# Designing an antibody Fv against a DUF5007 domain-containing protein

The target is a DUF5007 domain-containing protein from Porphyromonadaceae, and the sequence shown may be one domain of it.

Target sequence: MKQFIIIIGICVVGLYGCHDMKIGYLKTDKAEYSPASMEVRRELNPYREPDRTILKTGADWASAEIGGVLGTNPIMYSLEGVRATDGGDAELFKEQVRVIGGGRVYFPSKDIKAPNGTYVLTIRVSNDSYTAVLKDVFTVVIKEK

Starting antibody Fv: VH: EVQLVESGGGLVQPGGSLRLSCAASEFTISDYPMSWVRQAPGKGLEWVSVIYKKDHTYYADSVKGRFTISRDSSKNTLYLQMNSLRAEDTAVYYCARLNGEFVLEYWGQGTLVTVSS VL: DIQMTQPPSPLFASVGDRVTITCRASQSINNYLAWYQQKPGKAPKLLIYKASTLQSGVPSRFSGSGSETEFTLTISSLQPDDFATYYCQQYRIMPPTFGQGTKVEIK

Backbone model:
């Protein structure tokens, strides 16, 4: 159990500044996506969700926001790494994947350059004072249909 | 009022090529799914092709590999490029706009394509 | 592909008649069915979609019913403007397919 210590306004006034104080917290021990994977399909089915919405709006494939991340705002999410299996190419995948706001994983619905395969994502979570790396926390499967 | 005006039909020999145009007015063509439907003389309707948002395209098996649907937002125009034409491609070609249920809501007047030696 | 079957043409009727046109799908299409009217030399016109939803501007004498595999278009009191060919179309499964059409002709 971590002591919650807020050191605000406790600085030596005058010749000394606040020096390298860590403020707040970041807890990720229960971090997860639900669902923990998504399919990215090259051929869309107009009668299946989310394909129908993608065809109506031109949207990209999108995950849910990551859950179970607690900490002092703002909390930033980024891609730390990708491991590719089943014929995937991690470098091509990284060129097209985006991780933004709330840890949502986005991938293009058209002009997919990454080959079919399984891509396992490691997500970096950070705030002002703390960083956590969530290894292999989300999976994207690229497939034909 | 929504208007769709097809053009570019005519007589062409088997193995030839033709490009149909469909000029749209009163709406932006890239905002709606668009389709081509054809009707051989004295026959029923046959779906040919559709283009959705972000240019997701699908084709009837009878035209796959030979026909290409596209659009040019700057000209507000839908196209059908028809290559390797065959006698069975002879038909009136209609362009149509799909509604939010993906049903053919508005139709143009059609343009006749005749493929004959 | 889903085959759509309509009764043989023509269907003969008089002004004022109640006209019913049937359409059968070779497999279930839920309610993803549309009806179109086409007059000679003209483009088709959407009448009904989702089996029973009347398109804006279509007269209320037109109605649609059915689900799964059996569908009907009904004209409650045939008007002179209604002599035309009527097509059903499924849009549940790619590719969308049409019935062969039912021509309504004057008796």
């Amino acid at each position: 159990m971590k002591q919650f210590i807020i050191i605000i306004g406790i600085c030596v006034v005058g010749l000394y500044g606040c020096h390298d104080m860590k403020i707040g917290y970041l807890k990720t021990d229960k971090a997860e996506y639900s669902p923990a994977s998504m399919e990215v399909r090259r051929e869309l089915n107009p009668y299946r969700e989310p394909d129908r919405t993608i065809l109506k709006t031109g949207a990209d494939w999108a995950s849910a926001e990551i859950g179970g991340v607690l900490g002092t705002n703002p909390i930033m999410y980024s891609l730390e790494g990708v491991r590719a299996t089943d014929g995937g190419d991690a470098e091509l995948f990284k060129e097209q994947v985006r991780v933004i706001g709330g840890g949502r994983v986005y991938f293009p619905s058209k002009d997919i350059k990454a080959p079919n395969g399984t891509y396992v994502l490691t997500i970096r979570v950070s705030n002002d004072s703390y960083t956590a790396v969530l290894k292999d926390v989300f999976t994207v499967v690229i497939k034909e249909k | 009022e929504v208007q769709l005006v097809e053009s570019g039909g005519g007589l062409v020999q088997p193995g030839g090529s033709l490009r149909l145009s469909c000029a749209a007015s009163e709406f932006t063509i890239s905002d709606y799914p668009m389709s081509w439907v054809r009707q051989a003389p004295g026959k029923g309707l046959e779906w040919v092709s559709v283009i959705y948002k972000k240019d997701h395209t699908y084709y009837a098996d009878s035209v796959k590999g030979r026909f290409t649907i596209s659009r040019d937002s700057s000209k507000n125009t839908l196209y059908l490029q028809m290559n390797s034409l065959r006698a069975e491609d002879t038909a009136v070609y209609y362009c149509a706009r799909l509604n939010g249920e993906f049903v053919l809501e508005y139709w143009g007047q059609g343009t006749l394509v005749t493929v004959s030696s | 592909d889903i085959q759509m079957t309509q009764p043989p043409s023509p269907l003969f009727a008089s002004v004022g008649d109640r006209v019913t046109i049937t359409c059968r799908a070779s497999q279930s299409i839920n309610n993803y069915l549309a009806w179109y009217q086409q007059k000679p030399g003209k483009a088709p016109k959407l009448l009904i979609y989702k089996a029973s939803t009347l398109q804006s501007g279509v007269p209320s004498r037109f109605s649609g019913s059915g689900s799964e595999t059996e569908f009907t278009l009904t004209i409650s009191s045939l008007q002179p403007d209604d002599f035309a060919t009527y097509y059903c179309q499924q849009y549940r499964i790619m590719p969308p397919t049409f019935g062969q059409g039912t021509k309504v002709e004057i008796k």

The site combines helical residues (Arg52 and Ile54 to Thr57) with loop residues (Arg42 to Leu44, Pro46, Tyr47, Gly58, Ser109 and Lys110). The binder meets it with CDR-H2, CDR-H3 and CDR-L3. H: and L: mark the antibody's heavy and light chains, and unprefixed residues belong to the target. Numbering is sequential along each chain.

Every structure and binding outcome here comes from computation, not experiment. Each design is made from the best design so far and compared with it.

## H:Lys54Gly

H:Lys54Gly is predicted to bind better than the starting design. In CDR-H2, the lysine packs against Gly58, hydrogen bonds to its backbone and forms a salt bridge with Asp60. Glycine only grazes Gly58 and Lys110. Lost contacts cannot explain a gain, but extra loop flexibility, or less positive charge near Lys110, may help. The change is kept.

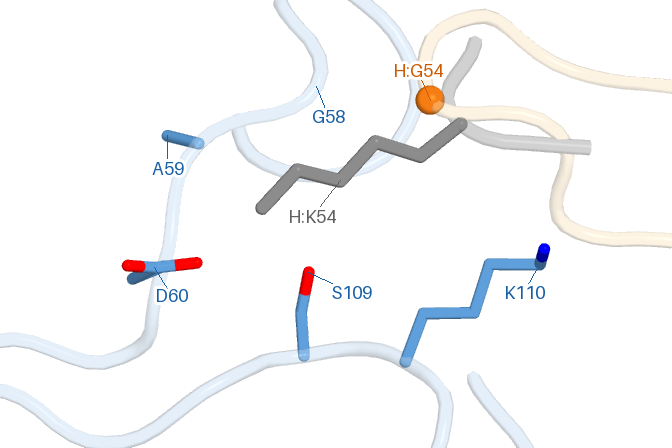
H:Lys54Gly near target Gly58, Asp60 and Lys110, with the old side chain gray, the new one orange and target residues blue. In every panel, a dashed line is a polar contact in that particular model; the description keeps to bonds found in a majority of the models.

## H:Glu101Leu

Predicted affinity falls sharply with H:Glu101Leu. The CDR-H3 glutamate forms a salt bridge with Arg52, which leucine cannot do. The variant cannot be placed reliably on the target, so a preference for a polar or acidic residue here is only an inference. Glutamate stays.

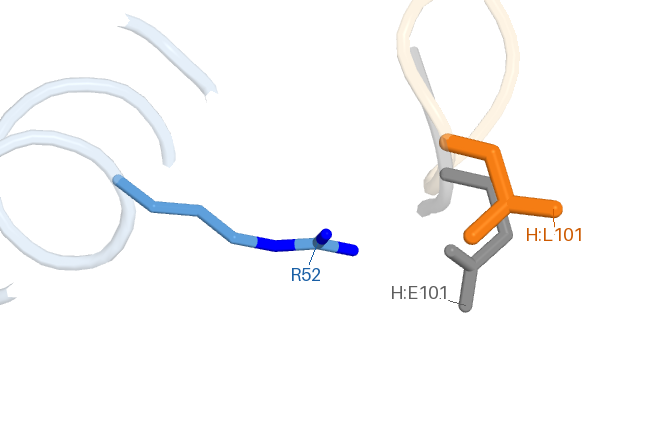
H:Glu101Leu with target Arg52.

## H:Lys53Trp + H:Asp55Gly + L:Ile93Asp

Modelled binding after H:Lys53Trp + H:Asp55Gly + L:Ile93Asp is much stronger. Tryptophan packs on Leu55 and Lys56, where lysine packed on Lys56 and Thr57. The backbone hydrogen bond to Leu55 passes from H:53 to H:Gly54, whose backbone also bonds to Lys110, and H:His56 gains packing on Ile54. H:55 just brushes Lys110 before and after, and L:93 has no lasting target contact.

CDR-H2 may now sit more snugly, though no single change can take the credit. The gain comes despite H:Gly100 losing its hydrogen bonds to Arg52 and Lys56, and H:Glu101 its salt bridge, so that bridge is evidently dispensable here. All three changes carry forward.

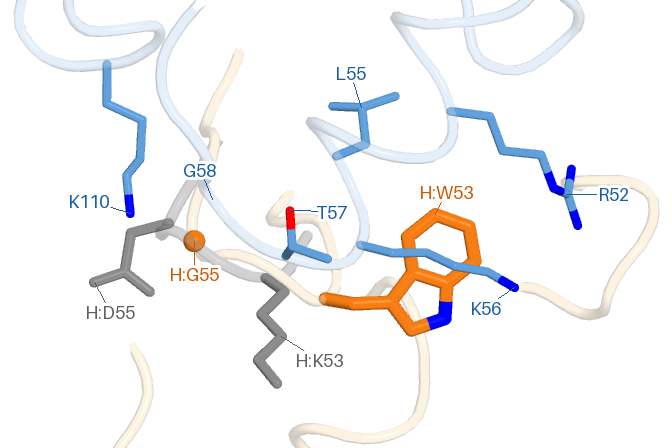
H:Lys53Trp and H:Asp55Gly with target Leu55, Lys56 and Lys110.

## H:Tyr58His + L:Arg92Leu

Per the model, H:Tyr58His + L:Arg92Leu moves binding steeply downward. The CDR-H2 tyrosine packs on Glu43 and hydrogen bonds to the backbones of Arg42 and Leu44. The shorter histidine packs on Glu43 and Leu44 but keeps only the Leu44 bond. In CDR-L3, L:92 remains marginal, while L:Tyr91 trades its hydrogen bond to Tyr47 for packing. These lost bonds may outweigh new ones from CDR-H3, but the two changes cannot be separated. Neither is kept.

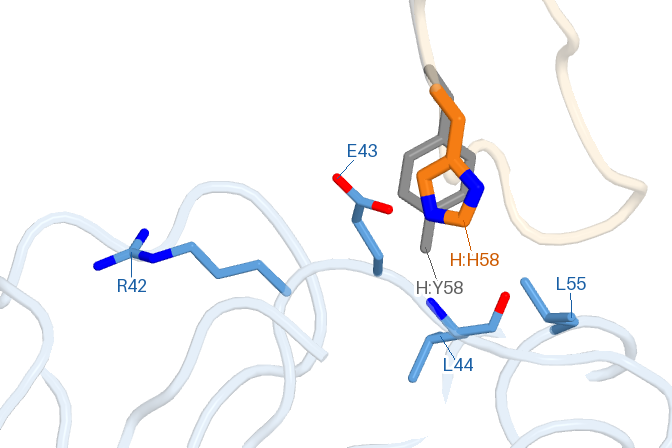
H:Tyr58His with target Arg42, Glu43 and Leu44.

## H:Gly100Asp + H:Glu101Asp

Applied to the best design so far, H:Gly100Asp + H:Glu101Asp is expected to favor binding. Before and after, H:100 only skims Arg52 and H:101 only skims Tyr47, so contacts do not explain the gain. Added negative charge may suit a helix bearing Arg52 and Lys56, or replacing glycine may steady CDR-H3. Both aspartates carry forward.

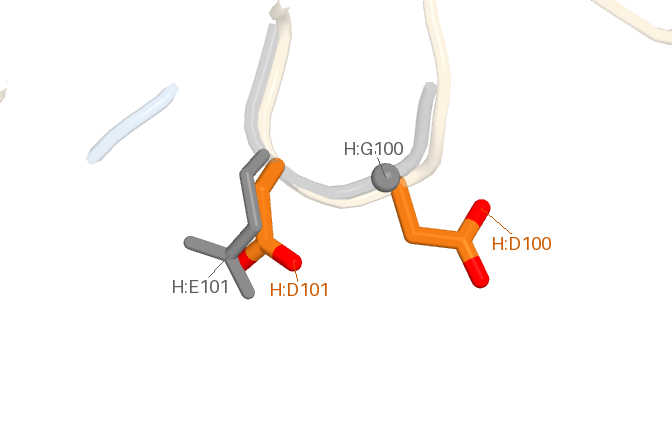
H:Gly100Asp and H:Glu101Asp, with no target residue close enough to draw.

## H:Tyr58Phe

Set against the best design so far, H:Tyr58Phe is computed to be the inferior binder. Without the hydroxyl, the hydrogen bonds to the Arg42 and Leu44 backbones disappear, and the ring packs on Leu44 and Leu55 instead of Glu43. Exposed loop backbone offers polar partners, and hydrophobic packing apparently does not make up for losing them. Tyrosine stays.

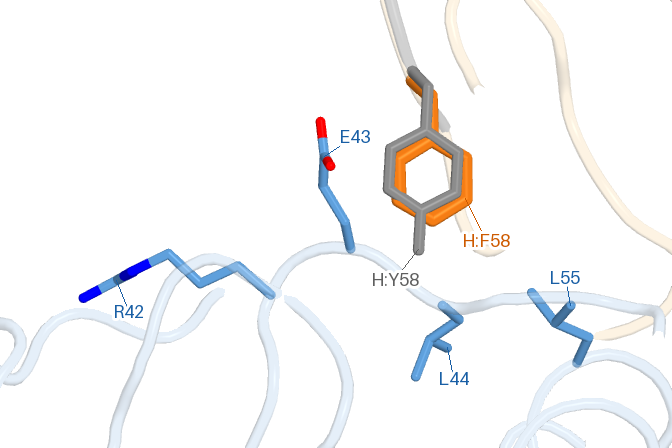
H:Tyr58Phe with target Arg42, Glu43, Leu44 and Leu55.

## H:His56Glu

H:His56Glu brings a large drop in predicted affinity. This CDR-H2 histidine lies against Leu44, Ile54, Leu55, Gly58, Ser109 and Lys110, and hydrogen bonds to Ser109. The variant yields no trustworthy complex. A carboxylate probably fits poorly among these hydrophobic side chains, even with Lys110 nearby, whereas histidine can both pack and bond. The change is dropped.

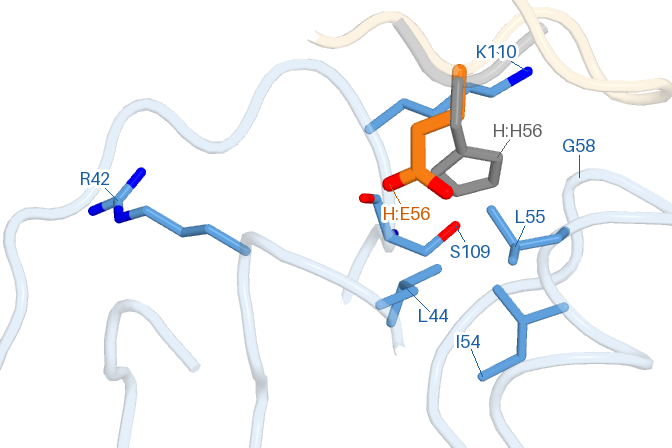
H:His56Glu laid onto the earlier design's pose, among target Leu44, Ile54, Leu55, Ser109 and Lys110.

## H:Trp53Phe

After H:Trp53Phe, modelled binding is far weaker. The smaller ring keeps Lys56 but loses Leu55. Elsewhere, H:His56 loses Gly58, and H:Phe102 leaves Tyr47 and Arg52 for Leu55. That rearrangement may be the cost, despite new backbone hydrogen bonds from both CDR-H3 aspartates. Tryptophan stays.

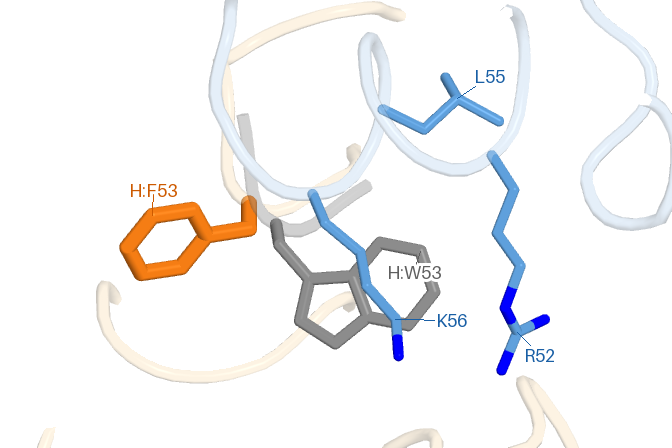
H:Trp53Phe with target Arg52, Leu55 and Lys56.

## H:Gly55Glu + H:Asp100Glu + L:Tyr91Leu

The model puts binding far lower with H:Gly55Glu + H:Asp100Glu + L:Tyr91Leu. H:55 still hardly reaches Lys110, and H:100 gains a backbone hydrogen bond to Arg52. L:Leu91 keeps the backbone bond to Tyr47 and adds packing on it, while neighboring CDR-L3 residues bond to Asn45. However, H:Trp53 loses Leu55, H:His56 loses Leu44 and L:Met94 loses Glu43. Disturbed CDR-H2 packing is a plausible cause, though it cannot be traced to one change. None is kept.

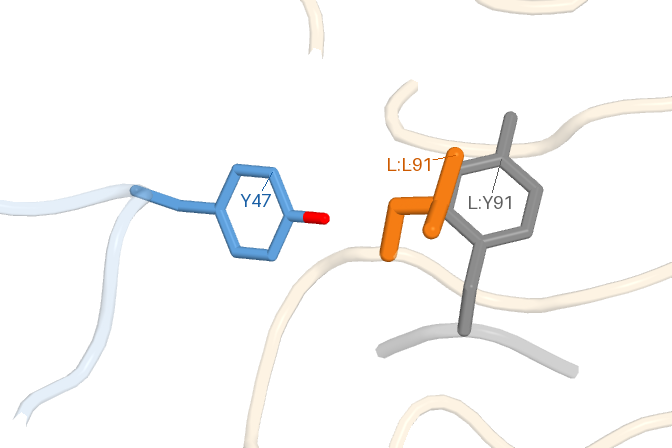
L:Tyr91Leu with target Tyr47.

## H:Phe102Gln

H:Phe102Gln is predicted to strongly disfavor binding. The CDR-H3 phenylalanine packs on Pro46, Tyr47 and Arg52. Glutamine retains Tyr47 and hydrogen bonds to the Pro46 backbone, but the binder shifts, costing H:Gly54 both hydrogen bonds and H:Tyr52 its packing on Leu55. The proline and tyrosine rings seem to prefer a nonpolar partner. The change is dropped.

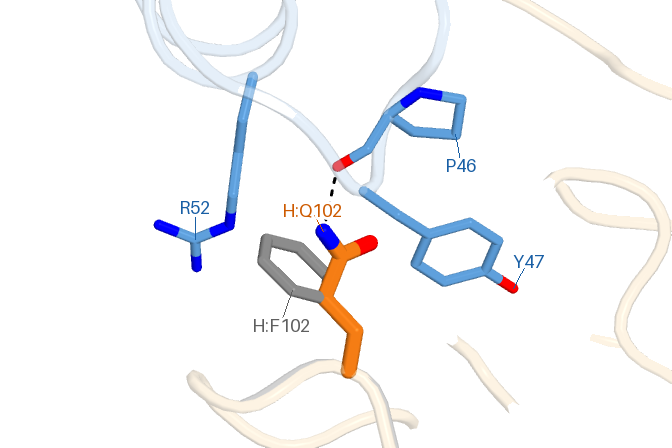
H:Phe102Gln with target Pro46, Tyr47 and Arg52, the old binder laid onto the new pose.

## H:Tyr52Val

The H:Tyr52Val variant is computed to bind less well than the best design so far. Valine still packs on Leu55, but the pose moves. Despite some new packing elsewhere, H:Gly54 loses its bonds to Leu55 and Lys110, and H:His56 loses Leu44. The bulky ring may help hold CDR-H2 in position. Tyrosine stays.

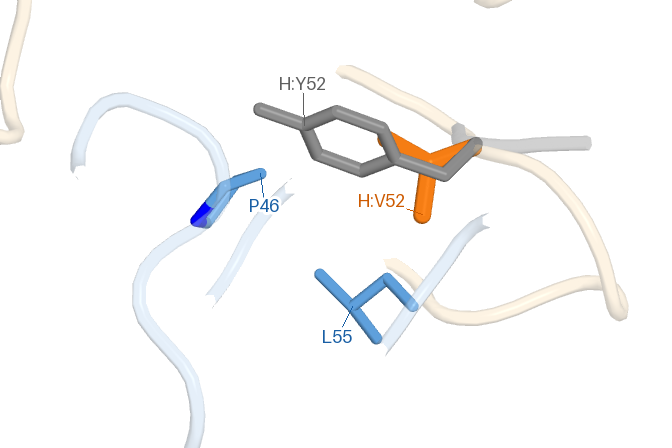
H:Tyr52Val with target Pro46 and Leu55, the old binder laid onto the new pose.

## H:Tyr58Ser + H:Phe102Tyr

Expected affinity is far lower for H:Tyr58Ser + H:Phe102Tyr. H:Tyr102 preserves the packing on Pro46, Tyr47 and Arg52, whereas H:Ser58 has a hydroxyl but no stable target contact. H:Trp53 also loses Leu55, and H:Lys64 gains a salt bridge with Glu43. Serine's short reach is the likelier problem, given the H:Tyr58Phe result, though neither change is tested alone. Both are dropped.

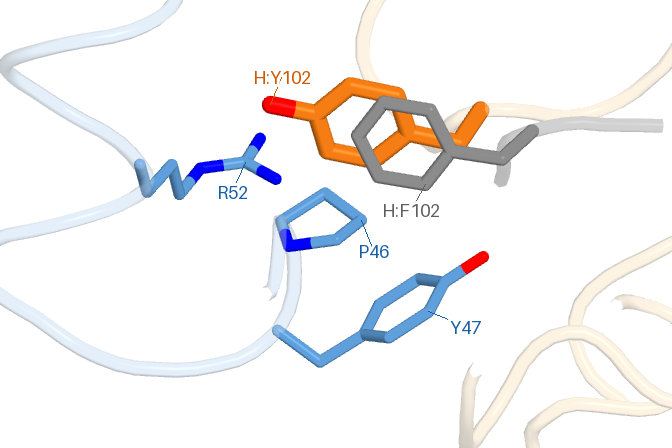
H:Phe102Tyr with target Pro46, Tyr47 and Arg52.

## H:Trp53Ala

Modelled binding after H:Trp53Ala is about the same. Like phenylalanine, alanine keeps Lys56 and loses Leu55, so that loss alone cannot explain phenylalanine's result, and a large side chain is not required. One difference is that H:Phe102 keeps its contacts this time, which may matter more. With no predicted gain, tryptophan stays.

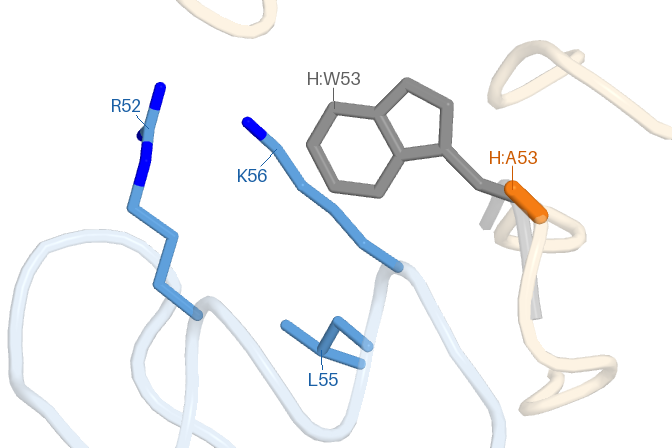
H:Trp53Ala with target Arg52, Leu55 and Lys56.

## H:Gly55Glu + H:Tyr58Arg + L:Tyr91Lys

In the model, H:Gly55Glu + H:Tyr58Arg + L:Tyr91Lys sends binding sharply down. No dependable pose emerges, so the new contacts are unknown. Charged residues replace the glycine near Lys110, the tyrosine bonded to Arg42 and Leu44, and the tyrosine whose backbone bonds to Tyr47. Any of them could be responsible, and none is kept.

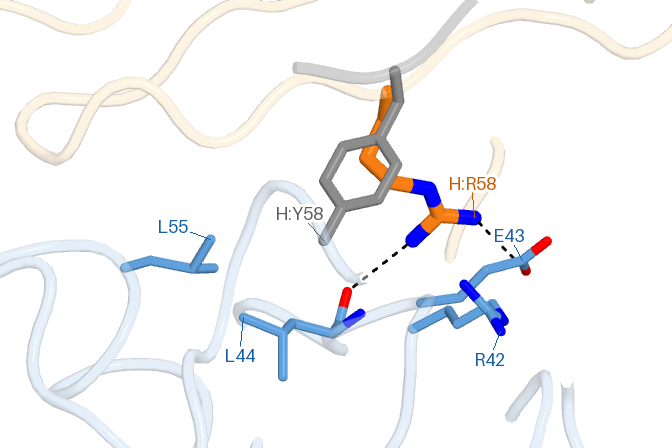
H:Tyr58Arg with target Arg42, Glu43 and Leu44.

## H:Phe102Met

H:Phe102Met is predicted to favor binding. Methionine keeps the packing on Pro46 and Tyr47 and gives up Arg52, which now packs against H:Trp53 and hydrogen bonds to the H:Asp100 backbone. Unlike the similarly sized glutamine, methionine is nonpolar, and its flexibility may let its neighbors settle better than a rigid ring does. The change is kept.

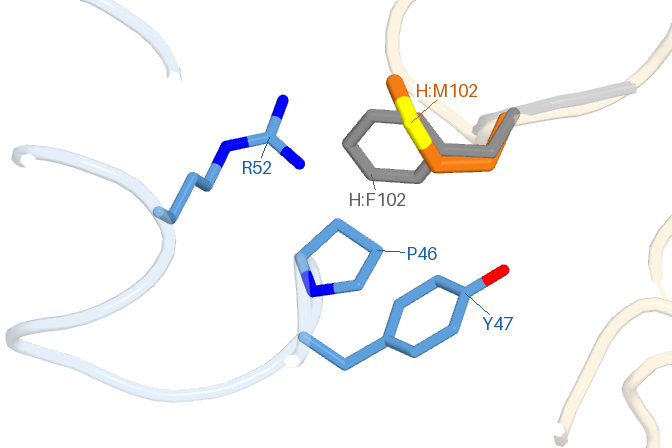
H:Phe102Met with target Pro46, Tyr47 and Arg52.

## The best design overall

The best design carries H:Lys53Trp + H:Lys54Gly + H:Asp55Gly + H:Gly100Asp + H:Glu101Asp + H:Phe102Met + L:Ile93Asp. It is predicted to bind far better than the start, with a confidently modelled interface.

Final sequence: VH: EVQLVESGGGLVQPGGSLRLSCAASEFTISDYPMSWVRQAPGKGLEWVSVIYWGGHTYYADSVKGRFTISRDSSKNTLYLQMNSLRAEDTAVYYCARLNDDMVLEYWGQGTLVTVSS VL: DIQMTQPPSPLFASVGDRVTITCRASQSINNYLAWYQQKPGKAPKLLIYKASTLQSGVPSRFSGSGSETEFTLTISSLQPDDFATYYCQQYRDMPPTFGQGTKVEIK

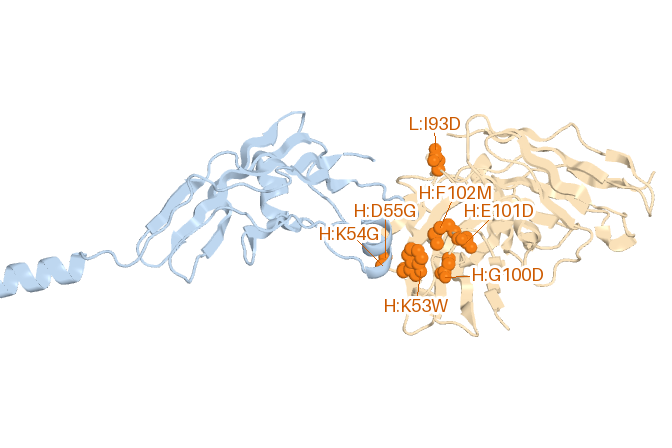
The whole final complex, with the target pale blue, the binder pale orange and side chains that differ from the start as orange spheres.

## What this target wants

The predictions favor an interface carried mainly by CDR-H2. H:56 suits histidine, which packs among Leu44, Ile54 and Leu55 and bonds to Ser109. H:58 suits tyrosine, with both a hydroxyl and the reach to find the Arg42 and Leu44 backbones. Glycine at H:54 makes backbone bonds to Leu55 and Lys110, and tyrosine at H:52 appears to steady the pose. H:53 accepts tryptophan or alanine.

In CDR-H3, the predictions favor a flexible nonpolar side chain at H:102 against Pro46 and Tyr47, and paired aspartates at H:100 and H:101. The light chain supports this through L:Tyr32 and L:Tyr91 at Tyr47, and L:Met94 at Glu43.

They argue against glutamate at H:56, phenylalanine at H:53 or H:58, valine at H:52, leucine at H:101 and glutamine at H:102. Salt bridges can be given up, and new contacts do not ensure better predicted binding, especially when CDR-H2 is displaced.